Designing a minibinder against Campylobacter uroporphyrinogen-III synthase

The target is uroporphyrinogen-III synthase from Campylobacter, an enzyme of tetrapyrrole biosynthesis. The site spans a helix, a strand and nearby loops, where aromatic and aliphatic side chains lie among lysines and glutamates.

Target sequence: MEIYLLNSTPFEGVKNLILNELIFYDFKVNLDDFQALIITSKHALKALKRSKNPLNLNLRVYAVGENTAKEALNLGFKEVKFPKQFYANELFKEFKEELKECKCLYLRAKEIASTLDKDLLNFGVNLTQKIVYENVYKKSQLCLNHPCIIIFTSPSSVRNFLKNYTIKSQDKLVALGESTAKMLKNYENLFICPKQNLKECVEMAKNLIKSV

Starting binder, 74 residues: DDDDDEDGGPPTLEGLAEILELIRRAIVDALRRLAAAPGSSGAKRRAIRNEIRRLMDSFAQTLRKYLELAAKQQ

Predicted starting complex, target first:
């Protein structure tokens, strides 16, 4: 039974099904003009690195969660904050008062799933937004061997999969988190990863093979 | 992980431990730079000490999150 992962991270015994493409934009920004950098995806930090804009590593980073925070630290940022729960609304709730005192830069995707931009502006934050990347659907020619195990890593991965693929009744579905699982609520063979990381999802999928 | 756009959900002990290790390495690097800085470089030494203070605060905040999560998972 094949395991398909809707992510590009390689794992032994797993086939990657890549249904998206990241388009990184050229942009110019002077980080010295700002007192806070808001980041909701590692892709925005990758876009910043690719852009060759001079880095101000003393700029305080407000990261949505641990993966984004780790990337900021790996780039050399000295002060990285992140909320207790890794959601954009939690970043807003926890940090809105201190962000209101700052000239803030939000490096973001063309499309965002949250209302963070509106919440910050409505609260009165001095916010500059730069669209620095885009995540677009990319059709794949890979034919799936059913029955299979399909690991969904985001709500967009579910939408992208269903554009050209069908979930069969004997297939097993693994969702990285609850937001992804909600997109799949009508399927009986749905399993939610208890820890929201790819390694645990892959281990769960491998264990499901053994139970078949 | 580099291609995973979803950062949502609860923290993990492993992820918080990785962040603590990154901050620890940054503190050690800053301490080495402070020790190597000439005594006549007062502004440079003050800047490095301020960096260390900010890193120590970040470490303490992250450690608190780690300990709170560990207690909840008991």
């Amino acid at each position: 039974m094949e395991i398909y992962l809707l992510n590009s991270t390689p794992f032994e015994g797993v086939k990657n099904l890549i249904l998206n493409e990241l388009i990184f934009y050229d942009f110019k920004v002077n980080l010295d003009d700002f007192q806070a950098l808001i980041i909701t995806s590692k892709h925005a930090l990758k876009a910043l690195k690719r852009s060759k804009n001079p880095l101000n590593l003393n700029l305080r980073v407000y990261a949505v969660g641990e993966n984004t925070a780790k990337e900021a630290l790996n780039l050399g940022f000295k002060e990285v904050k992140f909320p207790k729960q890794f959601y954009a609304n939690e970043l807003f709730k926890e940090f809105k008062e201190e962000l209101k005192e700052c000239k803030c830069l939000y490096l973001r995707a063309k499309e965002i799933a949250s209302t963070l931009d509106k919440d910050l502006l409505n609260f009165g934050v001095n916010l500059t937004q730069k669209i620095v990347y885009e995540n677009v659907y990319k059709k794949s020619q890979l034919c799936l061997n059913h029955p299979c195990i399909i690991i969904f890593t985001s709500p967009s991965s579910v939408r992208n999969f269903l554009k050209n693929y069908t979930i069969k009744s004997q297939d097993k579905l693994v969702a990285l988190g609850e937001s992804t699982a909600k997109m799949l609520k009508n399927y009986e063979n749905l399993f939610i990863c208890p820890k929201q990381n790819l390694k645990e999802c892959v281990e769960m999928a491998k264990n499901l093979i053994k139970s078949v | 992980d580099d291609d995973d756009d979803e950062d949502g959900g609860p923290p993990t002990l492993e992820g918080l431990a990785e962040i603590l290790e990154l901050i620890r390495r940054a503190i050690v690097d800053a301490l080495r730079r402070l020790a190597a800085a000439p005594g006549s470089s007062g502004a440079k030494r003050r800047a490095i000490r301020n960096e260390i203070r900010r890193l120590m605060d970040s470490f303490a905040q992250t450690l608190r999150k780690y300990l709170e999560l560990a207690a909840k998972q008991q």

The binder meets this site with an acidic N-terminal loop and two helices. All structures here are model-generated, and the binding effects are predicted from them rather than measured. Each variant makes substitutions in the current lead, the best binder so far, and is compared with it.

Does changing glycine 9 to histidine, proline 10 to glutamate, alanine 36 to arginine and glycine 39 to arginine damage binding?

Prediction: It does; modelled binding suffers greatly. In the loop, His9 keeps glycine's backbone hydrogen bond with target Phe86, loses the one to target Tyr87, and adds contacts with target Glu66 and Gln196. Glu10 trades proline's packing against target Gln196 for a hydrogen bond to target Gln85. Neither arginine makes steady contact. The binder shifts, perhaps because glycine and proline help shape the loop.

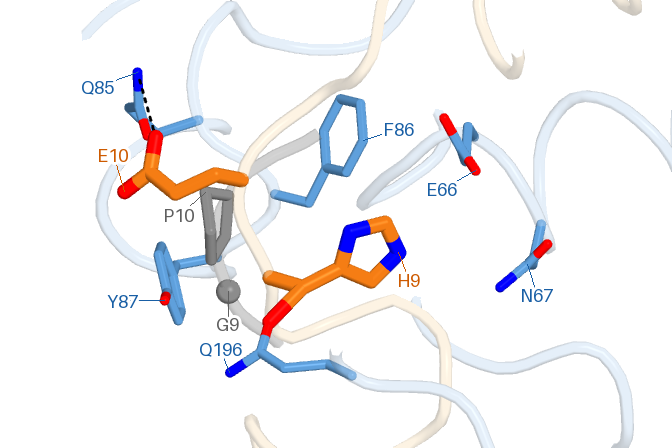
Glycine 9 to histidine and proline 10 to glutamate, with old side chains gray, new ones orange, and target residues, including Gln85, Phe86 and Gln196, blue. Dashes in these pictures mark polar contacts in a single prediction; the description keeps to bonds found in a majority of the models.

Does changing aspartates 3 and 4 to glutamine, proline 11 to aspartate and lysine 65 to isoleucine weaken or strengthen binding?

Prediction: It weakens computed binding sharply. Gln3 remains peripheral and Gln4 reaches target Tyr87, but Asp11 gives up proline's contact with target Phe86. On the second helix, Ile65 lies against target Phe82 and Lys84 but cannot make lysine's hydrogen bond to the Phe82 backbone. The binder shifts and its Gly9 loses the bond to target Phe86, so several losses may contribute.

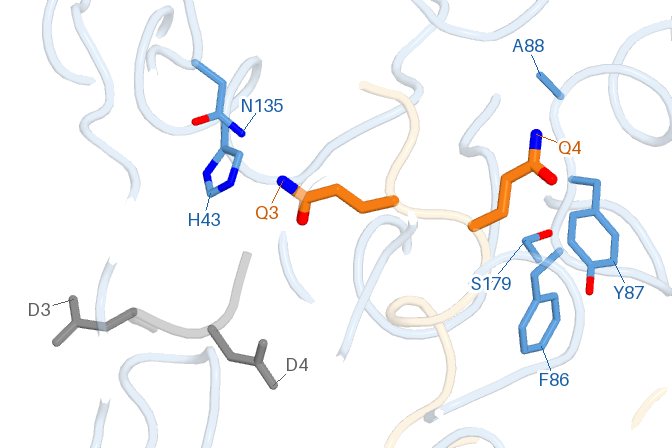
Aspartates 3 and 4 to glutamine near target His43, Tyr87 and Asn135, with the old binder laid onto the new pose.

Do glycine 8 to glutamine and leucine 55 to glutamate leave binding unchanged?

Prediction: No, expected binding goes far down. Gly8 in the loop brushes target Phe86, Tyr87 and Gln196, and Leu55 on the second helix rests against target Lys78. In the shifted complex, their replacements only graze target Thr153 and Phe191, respectively. Glu55 forms no salt bridge with target Lys78, whose hydrocarbon stem may be better served by leucine.

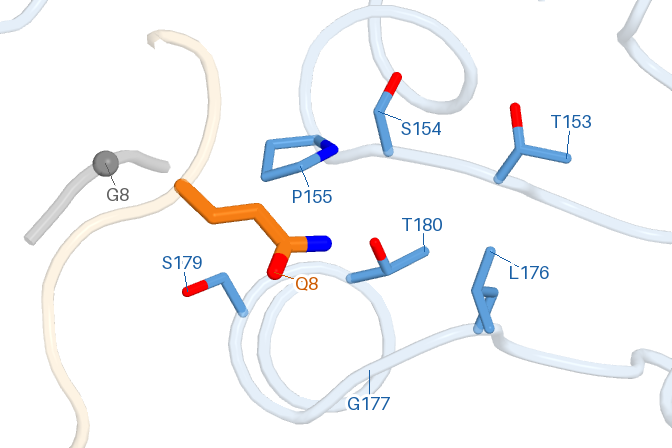
Glycine 8 to glutamine near target Thr153 and Ser154, with the old binder laid onto the new pose.

Does the variant with glycine 8 to aspartate and leucine 31 to methionine retain less affinity than the current lead?

Prediction: No, its predicted affinity is about the same, and it is not adopted. The binder shifts, and Asp8 takes over Gly9's backbone hydrogen bond with target Phe86, which may compensate for the move. Position 31, on the first helix, has no steady contact with either side chain.

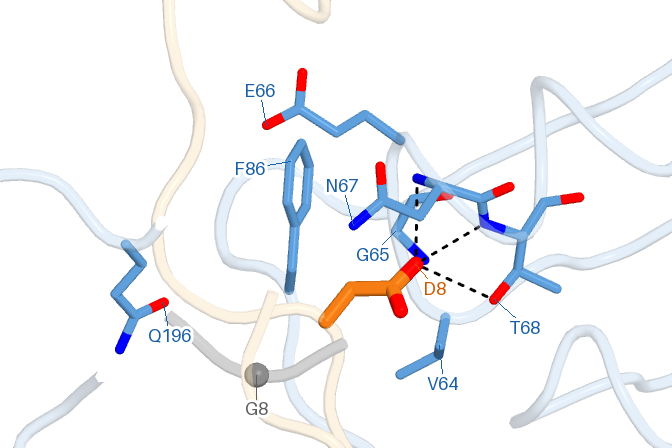
Glycine 8 to aspartate, with target Glu66, Phe86 and Gln196.

Do aspartate 2 to asparagine and leucine 22 to valine tend to improve or spoil binding?

Prediction: They seem to do neither in the model, and the current lead stays. Position 2 loses only glancing contact with target Lys42 and His43. On the first helix, the shorter Val22 keeps target Leu73 but no longer reaches target Lys70 or Asn74. A new hydrogen bond from binder Ser58 to the backbone of target Lys78 may offset this.

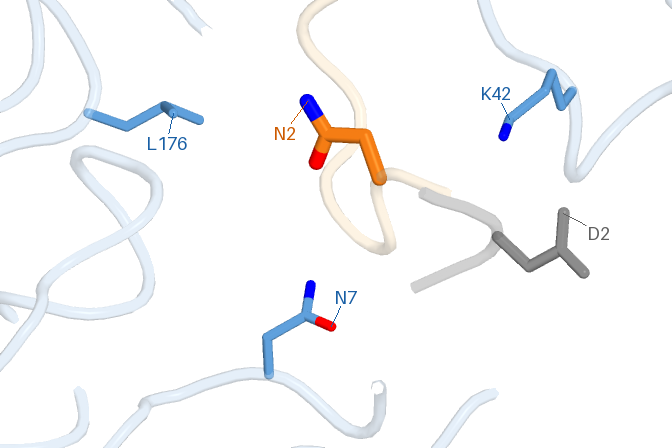
Aspartate 2 to asparagine, with target Asn7 and Lys42 and the old binder laid onto the new pose.

Does changing proline 11 to alanine and glutamate 51 to serine damage binding?

Prediction: It does; computed binding suffers. Ala11 in the loop still touches target Phe86, and Ser51 on the second helix still touches target Lys78, though smaller side chains probably cover them less well. Binder Leu22 loses target Asn74 and binder Arg54 loses its bond to target Asn58, while binder Ser58 gains one to the target backbone at Lys78.

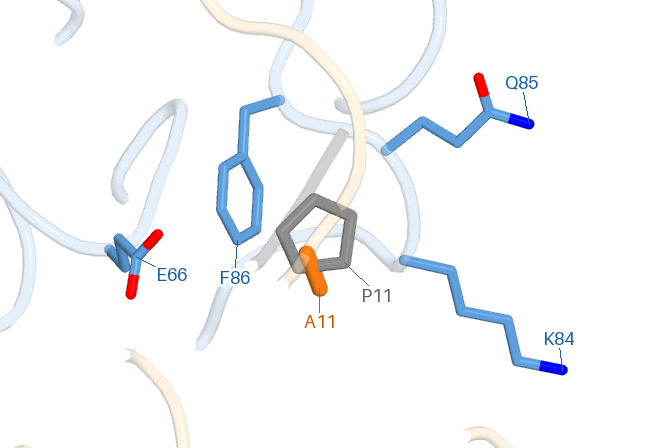
Proline 11 to alanine, with target Gln85 and Phe86.

Do glutamate 18 to tryptophan and glutamate 51 to aspartate weaken or strengthen binding?

Prediction: They weaken predicted binding severely. In the current lead, Glu18 on the first helix forms a salt bridge with target Lys70, and Glu51 lies along target Lys78. Tryptophan removes a complementary charge and aspartate shortens the reach. The variant cannot be placed reliably, however, so no new contacts are available to explain the loss.

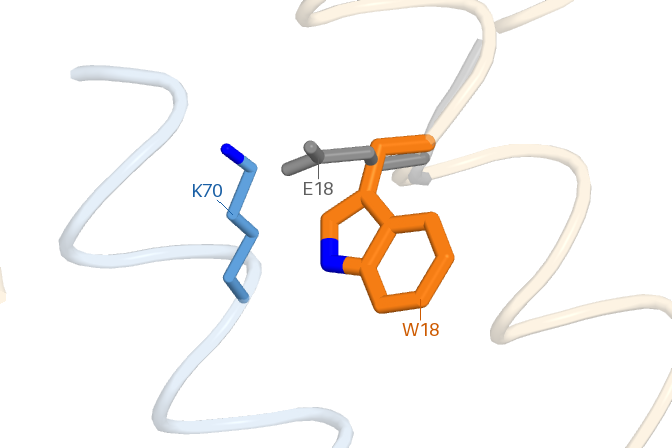
Glutamate 18 to tryptophan, with target Lys70.

Do aspartate 1 to glutamine, glycine 9 to glutamate, leucine 22 to methionine and arginine 54 to tyrosine leave binding unchanged?

Prediction: No, modelled binding goes down. The binder sits differently: Met22 meets target Lys185 and Leu190 instead of the Leu73 patch, and Tyr54 meets target Met204 and Asn207 instead of Asn58. Glu9 lacks glycine's bonds to target Phe86 and Tyr87, while the previously free position 1 grazes target Ser8. No single substitution can be blamed.

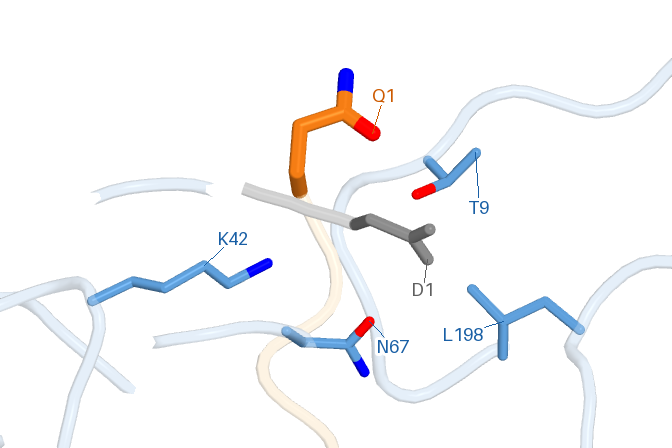
Aspartate 1 to glutamine, with target Thr9, Lys42 and Leu198.

Does the variant with aspartate 5 to valine and aspartate 7 to methionine retain less affinity than the current lead?

Prediction: Yes, it is expected to retain far less. Asp5 only skims target Ser41, but Asp7 hydrogen bonds to target Thr68 and to the target backbone at Asn67 and Thr68. Methionine is a poor partner for such polar groups. That explanation is tentative, since the variant finds no dependable placement.

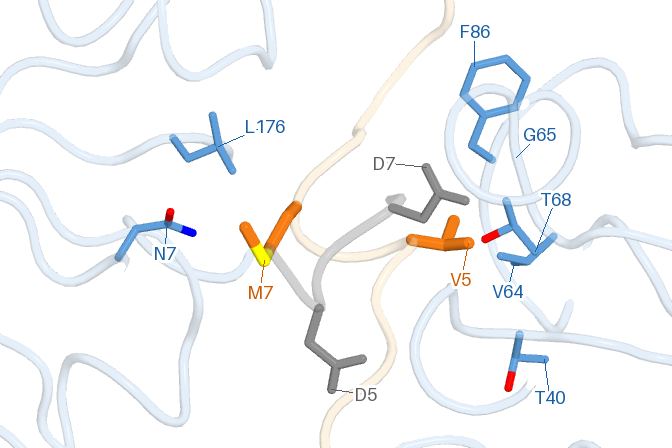
Aspartate 7 to methionine and aspartate 5 to valine, with target Thr40, Gly65 and Thr68 and the variant laid onto the earlier pose.

Do aspartate 1 to asparagine and lysine 65 to arginine tend to improve or spoil binding?

Prediction: They improve computed binding, and this variant becomes the current lead. Arg65 keeps lysine's contacts with target Phe82, and adds a hydrogen bond to the backbone of target Pro83, packing against target Lys84 and a salt bridge with target Glu94. Its broad guanidinium group can serve several acceptors at once. Position 1 goes from no steady contact to brushing target Ala113 and Asn135, so arginine is the likelier contributor, though it is not tested alone.

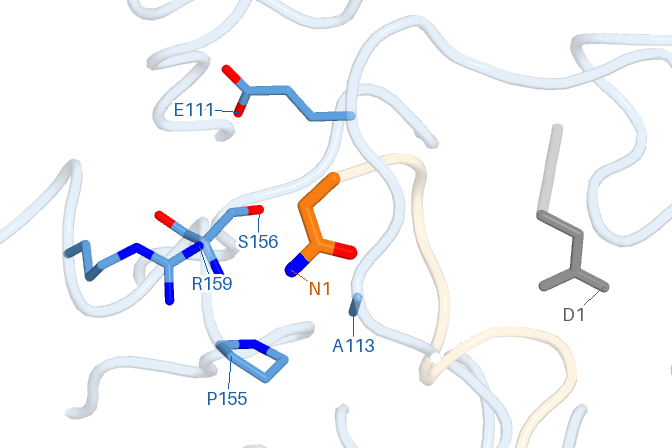
Aspartate 1 to asparagine near target Glu111 and Ala113, with the old binder laid onto the new pose.

Does changing leucine 16 to glutamate and glutamate 18 to glutamine damage binding?

Prediction: It does; expected binding suffers badly. On the first helix, Leu16 covers target Phe82 and Glu18 pairs with target Lys70. The variant has no trustworthy structure with the target. Placing a charge beside the aromatic ring and neutralizing the salt bridge are both plausible causes.

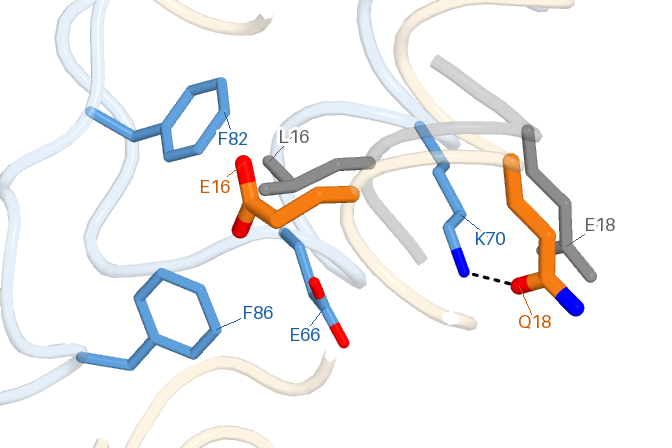
Leucine 16 to glutamate and glutamate 18 to glutamine, with target Lys70 and Phe82.

Do aspartate 2 to tryptophan and arginine 54 to leucine weaken or strengthen binding?

Prediction: They weaken modelled binding greatly. Trp2 loses aspartate's faint contacts with target His43 and Asn135. Leu54 cannot make arginine's hydrogen bond to target Asn58 and, in a different docking arrangement, lies against target Asn207 and Leu208. As with the earlier tyrosine, losing the basic side chain here may help dislodge the second helix.

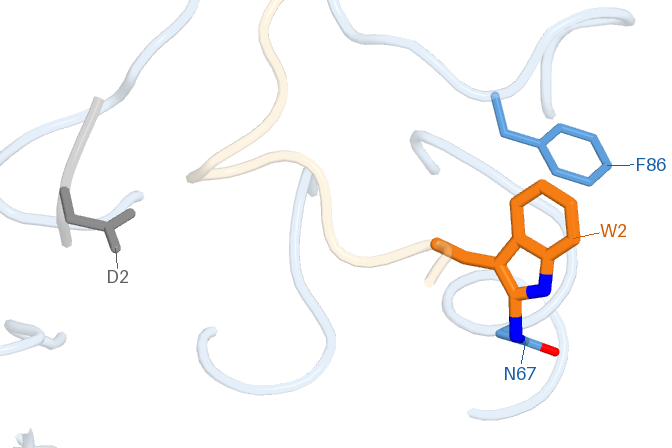
Aspartate 2 to tryptophan, with target Asn67 and Phe86 and the old binder laid onto the new pose.

Do aspartate 7 to glutamate, arginine 54 to lysine, serine 58 to threonine and glutamine 61 to methionine leave binding unchanged?

Prediction: No, predicted binding goes up, and all four substitutions join the current lead. Lys54 bonds to the backbone of target Asn58 and adds packing against target Lys78 and Glu79. Where serine hardly made contact, Thr58 bonds to the target backbone at Lys78 and Val80 and rests against that valine. Met61 covers target Lys81 and Phe82, whereas glutamine had no steady partner. Binder Arg33 also no longer sits near the like charge of target Lys78.

There are costs. Glu7 gives up aspartate's bonds to target Asn67 and Thr68, merely grazing target Phe86, and binder Glu18 and Arg65 lose packing on target Lys70 and Phe82, respectively. A closer fit along the second helix probably outweighs these losses, but the credit cannot be divided.

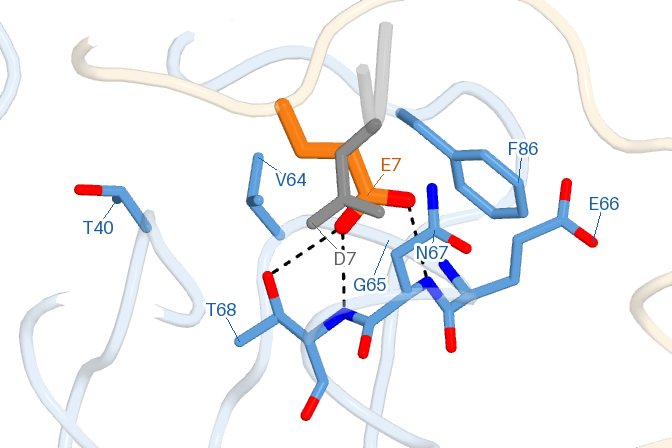
Aspartate 7 to glutamate, with target Asn67, Thr68 and Phe86.

Does the variant with glycine 8 to leucine, glutamate 18 to tryptophan, lysine 54 to tyrosine and glutamate 68 to aspartate retain less affinity than the current lead?

Prediction: Yes, its computed affinity is much lower. The binder docks differently. Trp18 exchanges the salt bridge with target Lys70 for a patch around target Lys185, and Tyr54 leaves target Asn58, Lys78 and Glu79 for target Asn207. Leu8 meets target Leu176 rather than skimming Phe86 and Tyr87, and position 68 still has no steady contact. The new packing apparently cannot replace what is lost.

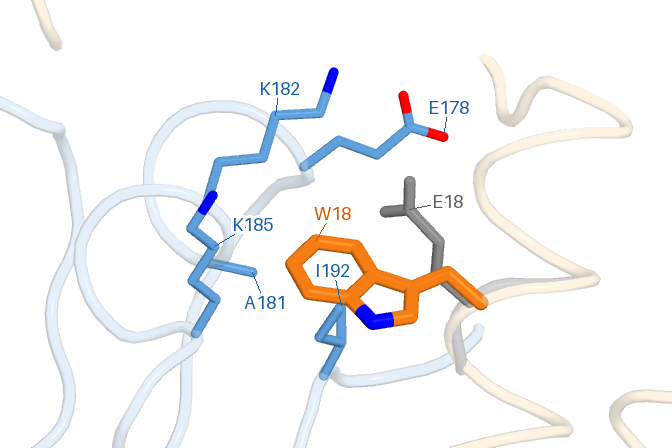
Glutamate 18 to tryptophan near target Ala181, Lys182, Lys185 and Ile192, with the old binder laid onto the new pose.

Do asparagine 1 to aspartate and threonine 12 to serine tend to improve or spoil binding?

Prediction: They seem to do neither in the model, and are not carried forward. Ser12 keeps the hydroxyl group and the loop's hydrogen bond to target Glu66. Asp1 still bonds to target Asn7, now through its backbone, and adds a salt bridge with target Lys46, while binder Asp5 switches from target Tyr133 to Asn135. A salt bridge at a flexible terminus may be worth little.

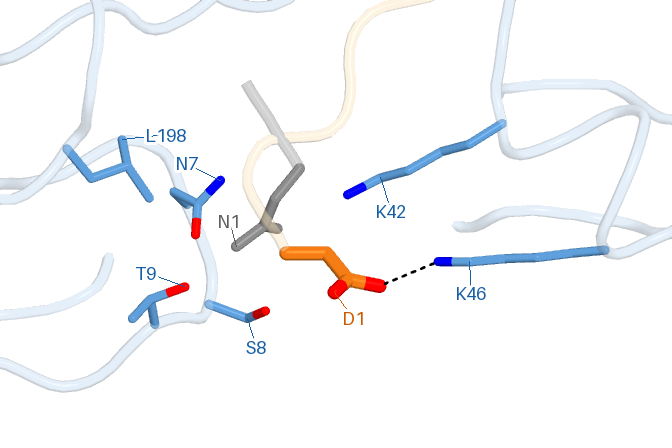
Asparagine 1 to aspartate, with target Asn7 and Lys46.

Does changing glycine 9 to leucine, proline 10 to tyrosine, isoleucine 23 to tyrosine and threonine 58 to leucine damage binding?

Prediction: It does; predicted binding suffers. As the binder shifts, Leu9 loses the backbone bond with target Phe86, and both it and Tyr10 settle against target Gln196, which proline only brushed. Tyr23 keeps isoleucine's contact with target Leu73 and adds a bond to the backbone of target Val80. Leu58 touches target Glu79 and Lys81 but lacks threonine's hydrogen bonds, and binder Lys54 loses target Asn58 and Lys78. The lost bonds to the target backbone may matter more than the new ones.

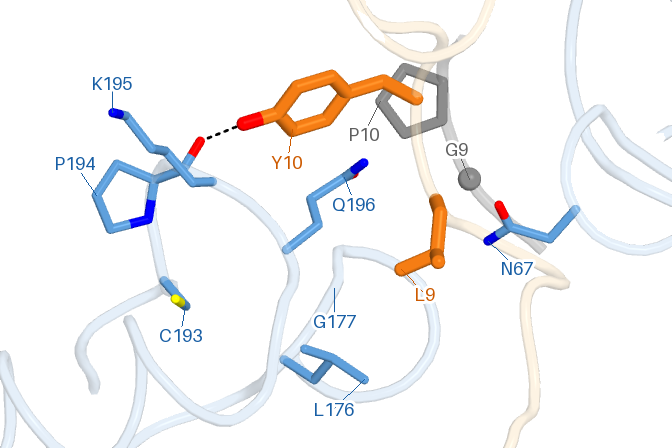
Proline 10 to tyrosine and glycine 9 to leucine, with target Leu176, Pro194 and Gln196.

Do proline 10 to alanine and leucine 16 to asparagine weaken or strengthen binding?

Prediction: They weaken expected binding. Position 10 touches the target only lightly either way. Asn16 abandons leucine's packing on target Phe82 and bonds to target Glu66, which binder Thr12 releases. Binder Leu22 and Asp5 lose target Leu73 and Tyr133, respectively, although binder Gly8 gains a backbone bond with target Phe86. Together with the earlier glutamate, this suggests that position 16 favors a nonpolar side chain.

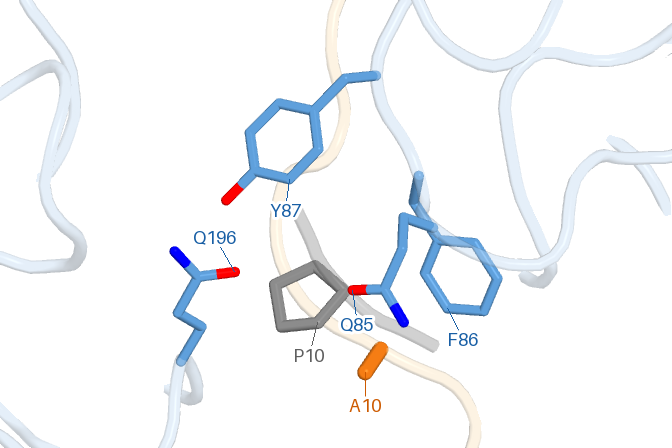
Proline 10 to alanine, with target Gln85, Phe86 and Gln196.

The best design overall carries aspartate 1 to asparagine, aspartate 7 to glutamate, arginine 54 to lysine, serine 58 to threonine, glutamine 61 to methionine and lysine 65 to arginine. It is predicted to bind far better than the starting design, and its interface is modelled with confidence.

Final sequence: NDDDDEEGGPPTLEGLAEILELIRRAIVDALRRLAAAPGSSGAKRRAIRNEIRKLMDTFAMTLRRYLELAAKQQ

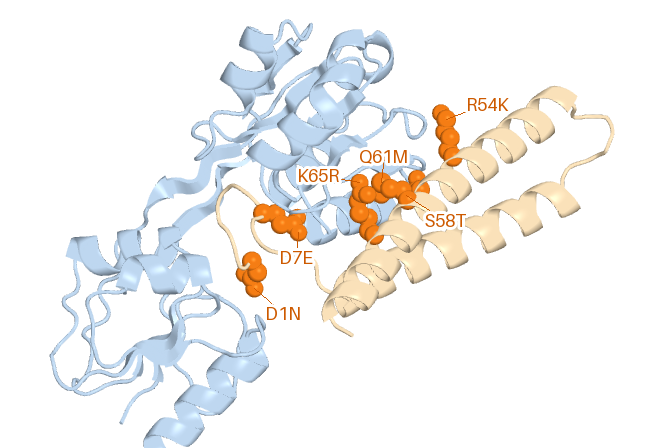
The whole final complex, with the target pale blue, the binder pale orange and side chains that differ from the start as orange spheres.

The predictions favor a binder that covers the target's Phe82 and Leu73 with nonpolar side chains and pairs with the surrounding charges and backbone. On the binder's first helix, that means aliphatic residues at 16, 19, 22 and 23, with valine tolerated at 22, and glutamate at 18 facing target Lys70. On the second, they favor a basic residue at 54, Glu51 and Leu55 against target Lys78, threonine at 58 for the target's strand backbone, methionine at 61 over target Phe82, and arginine at 65 reaching target Glu94. In the loop, they favor Gly9 and Pro11 beside target Phe86 and a hydroxyl at 12 for target Glu66, while positions 1 and 2 accept either aspartate or asparagine.

Because the substitutions come in groups, these preferences are inferences. With that caution, the predictions argue against polar residues at 16, loss of the charge at 18 or 54, an acid at 55, bulky replacements for Gly9, and hydrophobic replacements for the loop's aspartates or for Thr58.